The target is a phosphoesterase from Clostridium, possibly a single domain of it: MLVAIISDTHRDHEVLNKIIHKVKNCDYILHLGDNIEDLKYIEDRANNKKIICMGVKGNCDYSNIVPSERIVDIEGHKIFMTHGHNYGVKIDTWNIRRRAFELNCKICLYGHTHVFGINEENGSYLINPGSPSISRDGKRGFVIMEIRGEDVRPYFVEI

The starting binder is a 120-residue nanobody (VHH): EVQLVESGGGVVQPGRSLRLSCAASGFTIGGYAMHWVRQAPGKGLEWIGWIFAGGFTDYNPSLKSLVTISRDDSTNTLYLQMNSLRAEDTAIYYCARAWLLGGVGELAYWGKGTLVTVSS

This is the structural model for those sequences.
Amino acid sequence: MLVAIISDTHRDHEVLNKIIHKVKNCDYILHLGDNIEDLKYIEDRANNKKIICMGVKGNCDYSNIVPSERIVDIEGHKIFMTHGHNYGVKIDTWNIRRRAFELNCKICLYGHTHVFGINEENGSYLINPGSPSISRDGKRGFVIMEIRGEDVRPYFVEI
Amino acid sequence: EVQLVESGGGVVQPGRSLRLSCAASGFTIGGYAMHWVRQAPGKGLEWIGWIFAGGFTDYNPSLKSLVTISRDDSTNTLYLQMNSLRAEDTAIYYCARAWLLGGVGELAYWGKGTLVTVSS
Repeated sequence: MLVAIISDTHRDHEVLNKIIHKVKNCDYILHLGDNIEDLKYIEDRANNKKIICMGVKGNCDYSNIVPSERIVDIEGHKIFMTHGHNYGVKIDTWNIRRRAFELNCKICLYGHTHVFGINEENGSYLINPGSPSISRDGKRGFVIMEIRGEDVRPYFVEI
Repeated sequence: EVQLVESGGGVVQPGRSLRLSCAASGFTIGGYAMHWVRQAPGKGLEWIGWIFAGGFTDYNPSLKSLVTISRDDSTNTLYLQMNSLRAEDTAIYYCARAWLLGGVGELAYWGKGTLVTVSS
């Protein structure tokens, strides 16, 4: 399974068009918010009905339908998704890490900070794809997570 | 790589105070639950206390009046202040960090420890 993890695209259509070329063969596209409408923009233009697109709303999103957090199961891996603004991730990641642990999720995805990071310990992952549009660390892109049975391999894709 | 290095141990007289340090590298201590644990000769591990990401502390009730845990985020250093030391406080003192995605009491990384000997 190829899983694209994207966040904080902020309605930047120029960036979204670049992302589409790189994700059209993914099995999943996960959008972490700001802005969740950008997921639909990608989905419509990828023109591939086999891609499963799932998202959460961020602090700049309005939606009565899209949740603020969710759990996605991909090949038996439980993945916690949140934008992170409700967990104070600009201060630290303590609260979202505890939440993921309480939910028995070994993969925790968040955004909001516009700072890329992949942290792995003992088969658990904490991933922020950063922002492809408004980066605060100079790393403009997103994350591809390759899942092959029990093996999980996330990596950064620069745009 | 995560590393924890304790220092400040040695021989001290009963009734004196001592401050231990734990220098951390490979991560920012302010983002993790950090612990002090000790092991007296021939005994099991005894939890001393912890400090959370927000600076909130909690202690072993039997030691609460004698110890203070603090940290300096600018030097990435954890501290243990011990007062009114007794012979029974003779132990190897360890700092430890919780797992990235684990319970706050599940300790992933440990230092080598620093020996404190309380002797007259």

The site spans a helical region of the target, around Trp94 and Arg97, and neighbouring strands and loops bearing Lys106, Cys108 and the stretch from Asn119 to Leu126. The nanobody's CDR1 and CDR2 face the helical side, while CDR3 reaches both parts. Numbering is sequential along each chain, with no antibody scheme, and both chains have an Arg97. All structures and binding effects here are computed, and none has been measured.

## Step 1: G30R

G30R, in CDR1, is predicted to bind better than the start. Gly30 only grazes the target's Asp92, whereas Arg30 rests against Ile91. Its long side chain probably covers surface that glycine cannot reach. This variant becomes the working design.

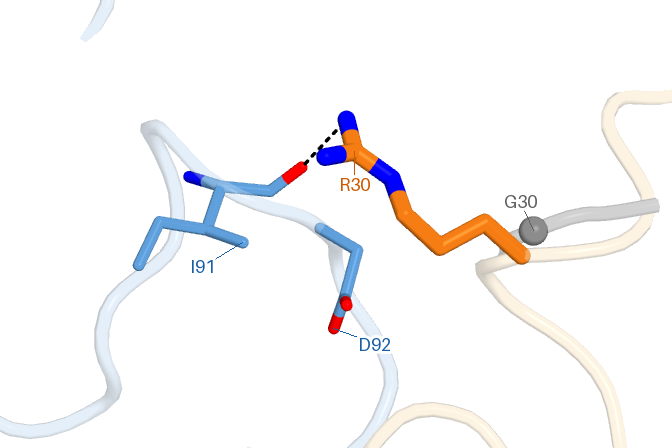
G30R beside target Ile91 and Asp92, with the old side chain in gray, the new one in orange and target residues in blue. These views use one predicted model apiece and draw its polar contacts as dashes; a bond that most other predictions lack is treated as absent in the text.

## Step 2: L100F

L100F, in CDR3, ranks far worse and is dropped. Leu100 makes backbone hydrogen bonds to target Arg97 and Glu121, and nestles among those two, Asn119 and Leu126. With phenylalanine, no reliable pose emerges, so the ring may be too bulky or the wrong shape for this space.

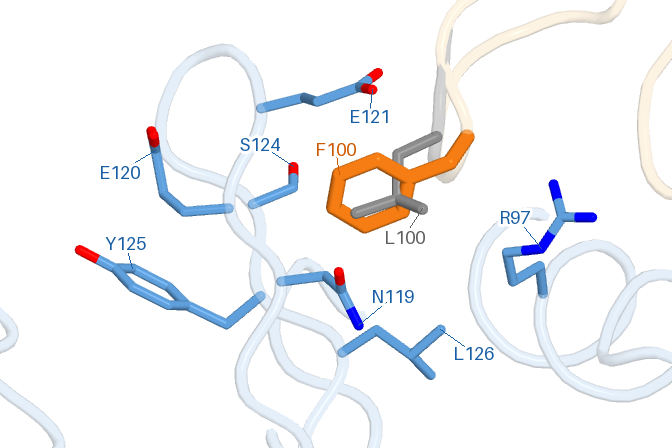
L100F with target residues including Arg97, Asn119, Glu121 and Leu126.

## Step 3: W99T

The predicted effect of W99T in CDR3 is strongly negative. Trp99 lies against the target's Glu121 and Asn122, and the threonine variant cannot be placed with confidence. A small polar side chain presumably cannot replace the broad indole surface. Trp99 stays.

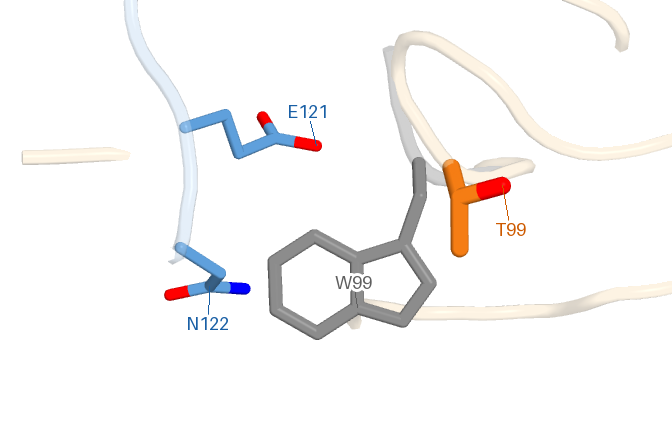
W99T next to target Glu121 and Asn122.

## Step 4: F52S

F52S, in CDR2, ranks about the same as the working design. Phe52 touches target Trp94, while serine makes no lasting contact. This aromatic contact seems to contribute little, but with no gain from removing it, Phe52 remains.

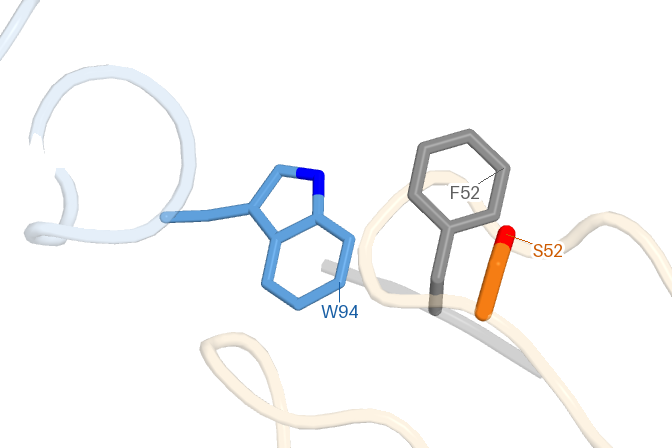
F52S alongside target Trp94.

## Step 5: R97G and V104K

Together, R97G and V104K in CDR3 are predicted to diminish binding greatly. In the working design, binder Arg97 forms a salt bridge with target Glu121, and Val104 leans on target Trp94. The double mutant has no dependable pose. Removing the charge pair or putting lysine at a hydrophobic contact could each be responsible, and neither mutation is kept.

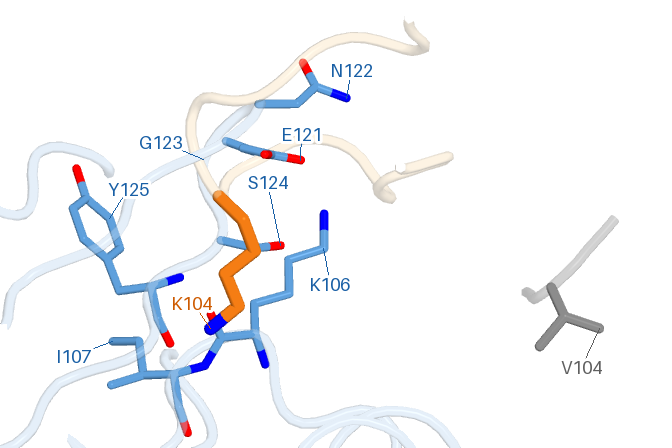
V104K, with the variant overlaid on the earlier pose, and target residues including Lys106, Ile107, Glu121 and Tyr125.

## Step 6: G103P

G103P, in CDR3, is predicted to boost binding and joins the working design. Gly103 hardly reaches target Phe101, but proline settles against that ring. Nearby, the backbone of binder Gly102 gains a hydrogen bond to target Arg98, which Val104 now touches too, although Leu100 loses its packing against target Arg97. Proline plausibly both adds nonpolar surface and stiffens the loop in a useful shape.

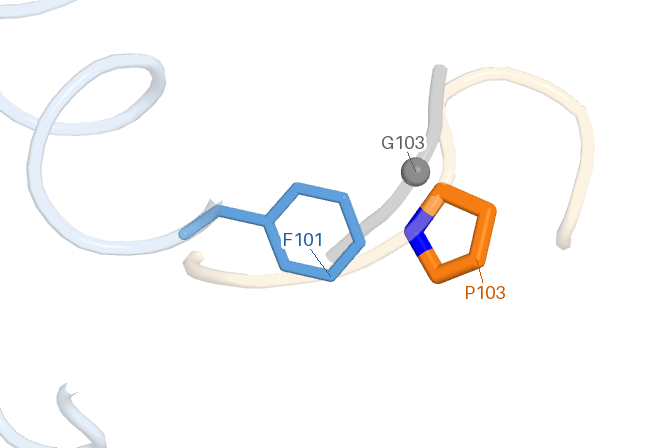
G103P beside target Phe101.

## Step 7: W99G and G102V

The CDR3 pair W99G and G102V ranks far worse and is discarded. It removes the indole that covers target Glu121 and Asn122, and adds a branched side chain where the backbone bonds to target Arg98. No trustworthy pose results. Step 3 suggests that losing Trp99 could be enough, so the cost of Val102 is unknown.

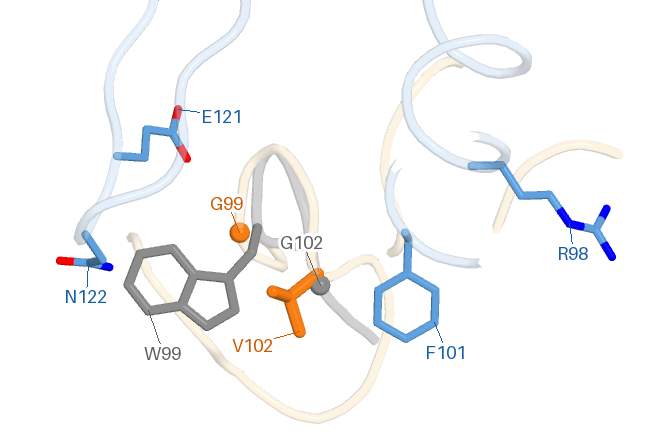
W99G and G102V with target Arg98, Phe101, Glu121 and Asn122.

## Step 8: R30Y

With R30Y in CDR1, the nanobody is predicted to bind much worse. By now Arg30 both touches target Ile91 and forms a salt bridge with Asp92. Tyrosine contacts both residues but carries no charge. The missing salt bridge is the likely cost, and Leu100 regaining its packing against target Arg97 does not make up for it. Arg30 is retained.

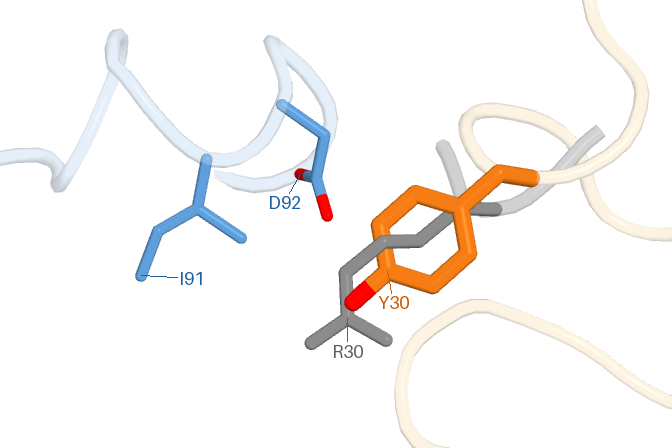
R30Y near target Ile91 and Asp92.

## Step 9: A53G and F56D

Combining A53G and F56D in CDR2 has a positive predicted effect, and both are carried forward. Ala53 sits against target Trp94, which glycine only brushes, and neither Phe56 nor Asp56 holds a steady target contact. Binder Leu100 also recovers its packing against target Arg97. These contacts do not clearly explain the gain. Glycine may relax the loop, or aspartate may suit a position away from the interface, but neither is tested alone.

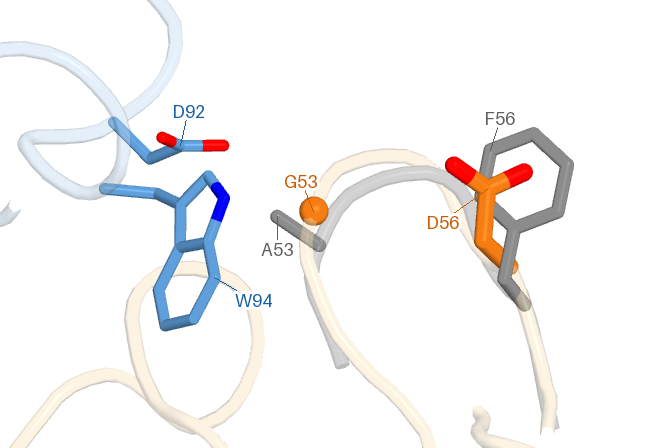
A53G and F56D with target Asp92 and Trp94.

## Step 10: R30Y and W50N

R30Y in CDR1, paired with W50N in CDR2, ranks worse, and the working design is unchanged. Tyr30 again touches target Ile91 and Asp92 without the salt bridge, while Asn50 gives up the faint contact of Trp50 with target Trp94. The result fits a preference for arginine at position 30. The drop is smaller than in step 8, but the background differs, so W50N cannot be credited.

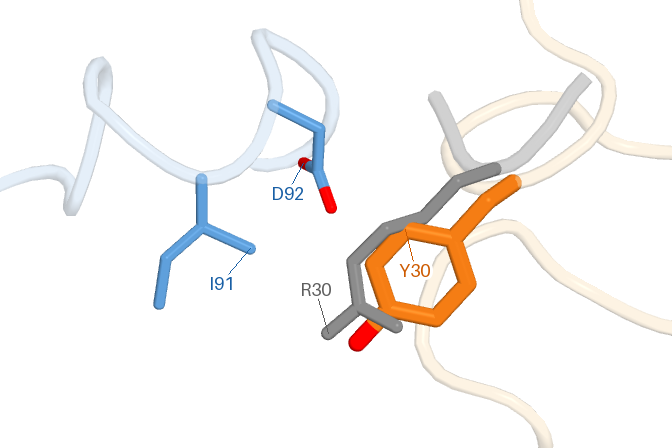
R30Y from the double mutant, beside target Ile91 and Asp92.

## Step 11: A33F

A33F, in CDR1, is predicted to diminish binding sharply and is set aside. Both alanine and phenylalanine contact target Trp94, but with the larger residue, binder Arg30 loses its packing and salt bridge with Asp92, and Val104 loses target Arg98. The ring probably needs more room than is available and disturbs the surrounding fit.

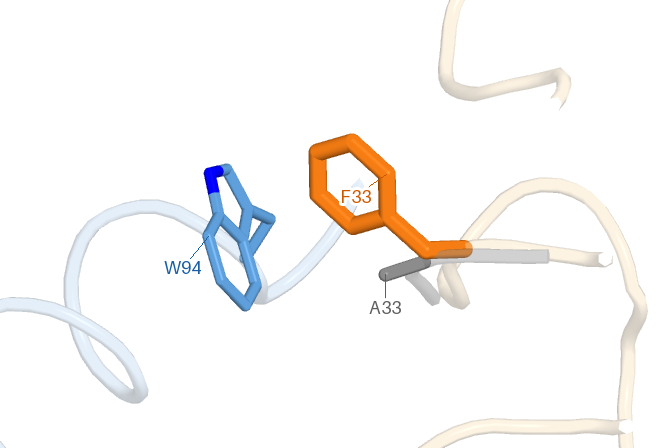
A33F next to target Trp94.

## Step 12: G53L

G53L, in CDR2, ranks far worse. Where glycine barely meets target Trp94, leucine presses on both Trp94 and Asp92, and binder Arg30 stops packing against Asp92. The added contact may really be crowding, so Gly53 stays.

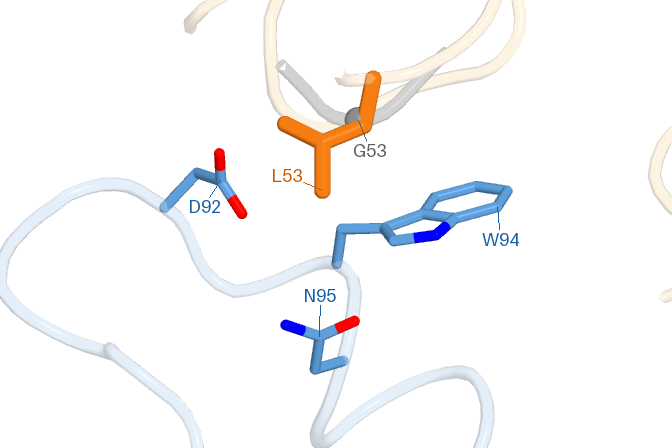
G53L with target Asp92, Trp94 and Asn95.

## Step 13: G53Y

At the same position, G53Y has a strongly negative predicted effect and is also dropped. Tyrosine contacts target Trp94 and Asp92 and even hydrogen bonds to the latter, yet Arg30 again loses its packing there. With both an aliphatic and an aromatic residue faring badly, size is the likeliest problem.

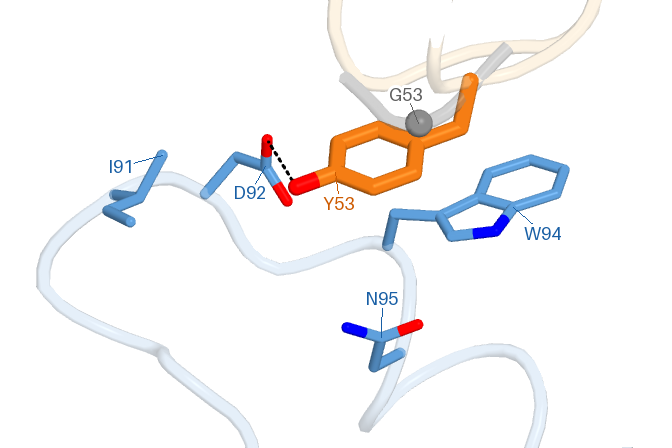
G53Y among target Ile91, Asp92, Trp94 and Asn95.

## Step 14: L100T

The CDR3 mutant L100T is predicted to bind far worse. Threonine keeps the backbone hydrogen bond to target Arg97 but loses the one to Glu121, along with all of leucine's packing. The pose shifts, and binder Leu101 parts from target Lys106. Taken with step 2, this suggests that the position needs the size and nonpolar shape of leucine, which remains in place.

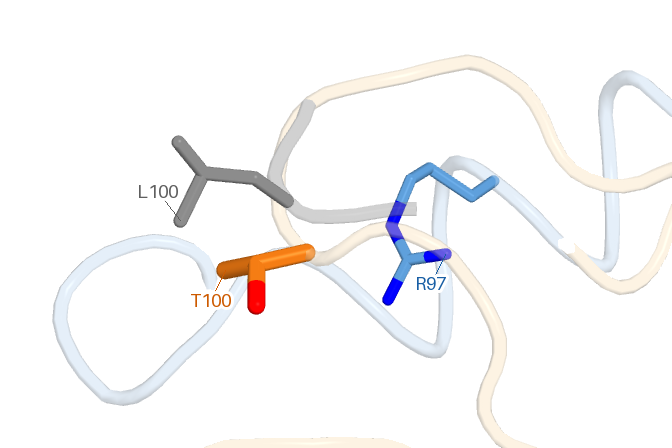
L100T and target Arg97, with the old binder overlaid on the new pose.

## Step 15: P103F

P103F, in CDR3, ranks much worse and is not adopted. Proline touches only target Phe101, whereas phenylalanine also reaches Trp94, Arg97 and Arg98. Meanwhile binder Val104 loses both Trp94 and Arg98, and Arg30 no longer packs against Asp92. The ring appears to displace its neighbour, and the loop may also miss proline's rigidity.

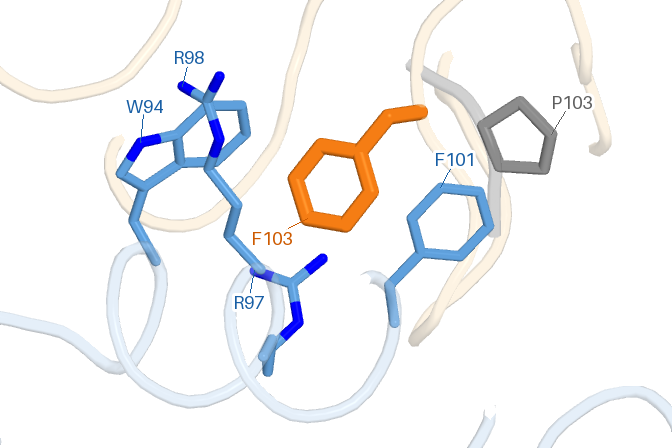
P103F with target Trp94, Arg97, Arg98 and Phe101.

## Step 16: L101F

For L101F, also in CDR3, the predicted effect is negative. Leu101 lies against target Arg97, Lys106 and Ser124. Phenylalanine gives up Lys106 and adds Ala100, Cys108, Tyr125 and Leu126. The broader contact does not account for the decline, though a strained fit is possible. Leu101 is kept.

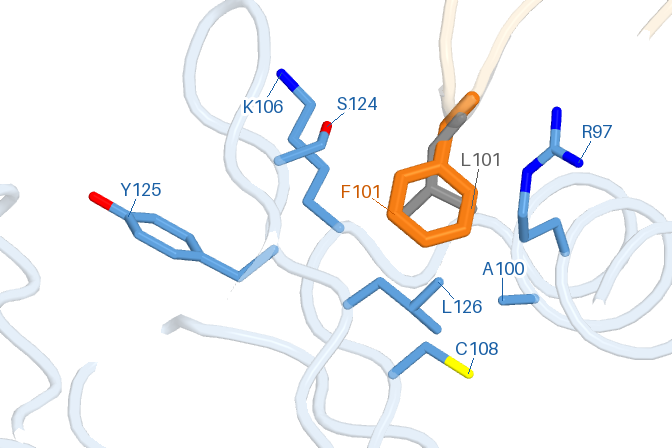
L101F amid target residues including Arg97, Lys106, Cys108, Ser124 and Leu126.

## Step 17: R97K and V104T

R97K and V104T, both in CDR3, are together predicted to diminish binding greatly, and neither is carried forward. Lys97 preserves the salt bridge to target Glu121, while Thr104 holds target Trp94 but loses Arg98. Further off, binder Arg30 trades its Asp92 salt bridge for a hydrogen bond to the Ile91 backbone, binder Trp50 gains contact with Trp94, and the backbone of binder Gly54 bonds to Asp92. Even these modest substitutions seem to rearrange the interface, though their separate effects are unknown.

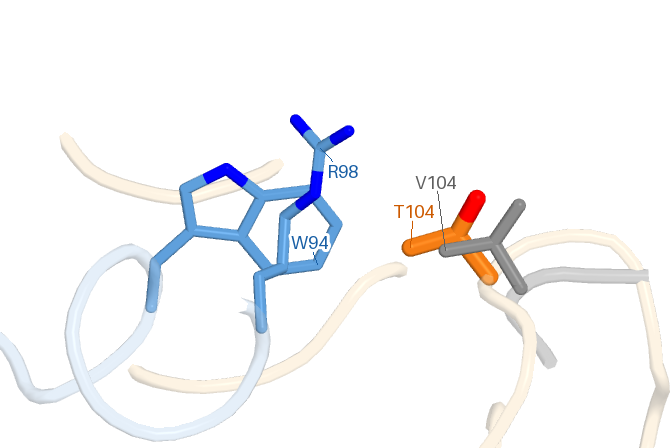
V104T beside target Trp94 and Arg98.

## The final design and what the target wants

The best design overall comes from step 9 and carries G30R, A53G, F56D and G103P: EVQLVESGGGVVQPGRSLRLSCAASGFTIRGYAMHWVRQAPGKGLEWIGWIFGGGDTDYNPSLKSLVTISRDDSTNTLYLQMNSLRAEDTAIYYCARAWLLGPVGELAYWGKGTLVTVSS

It ranks far better than the start, and its interface is predicted with moderate confidence.

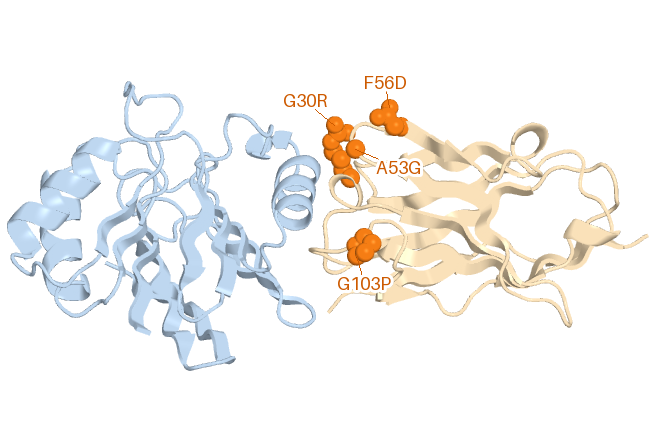
The whole final complex, with the target in pale blue, the binder in pale orange and side chains that differ from the start as orange spheres.

The predictions favor a hydrophobic CDR3 with closely fitted shapes: tryptophan at 99 over target Glu121 and Asn122, leucines at 100 and 101 between the helix and strands, and proline at 103 against target Phe101. Binder Arg97, paired with Glu121, and Val104, against Trp94 and Arg98, also look worth keeping, although they are only ever mutated together.

Outside CDR3, the predictions favor arginine at 30 to pair with target Asp92, and small residues at 33 and 53 beside target Trp94. Position 52 tolerates serine, and aspartate at 56 is supported only in combination with Gly53. They argue against shrinking Trp99, removing the charge at 30, or putting larger side chains at 33, 53, 100, 101 or 103, even when the larger residue touches more of the target.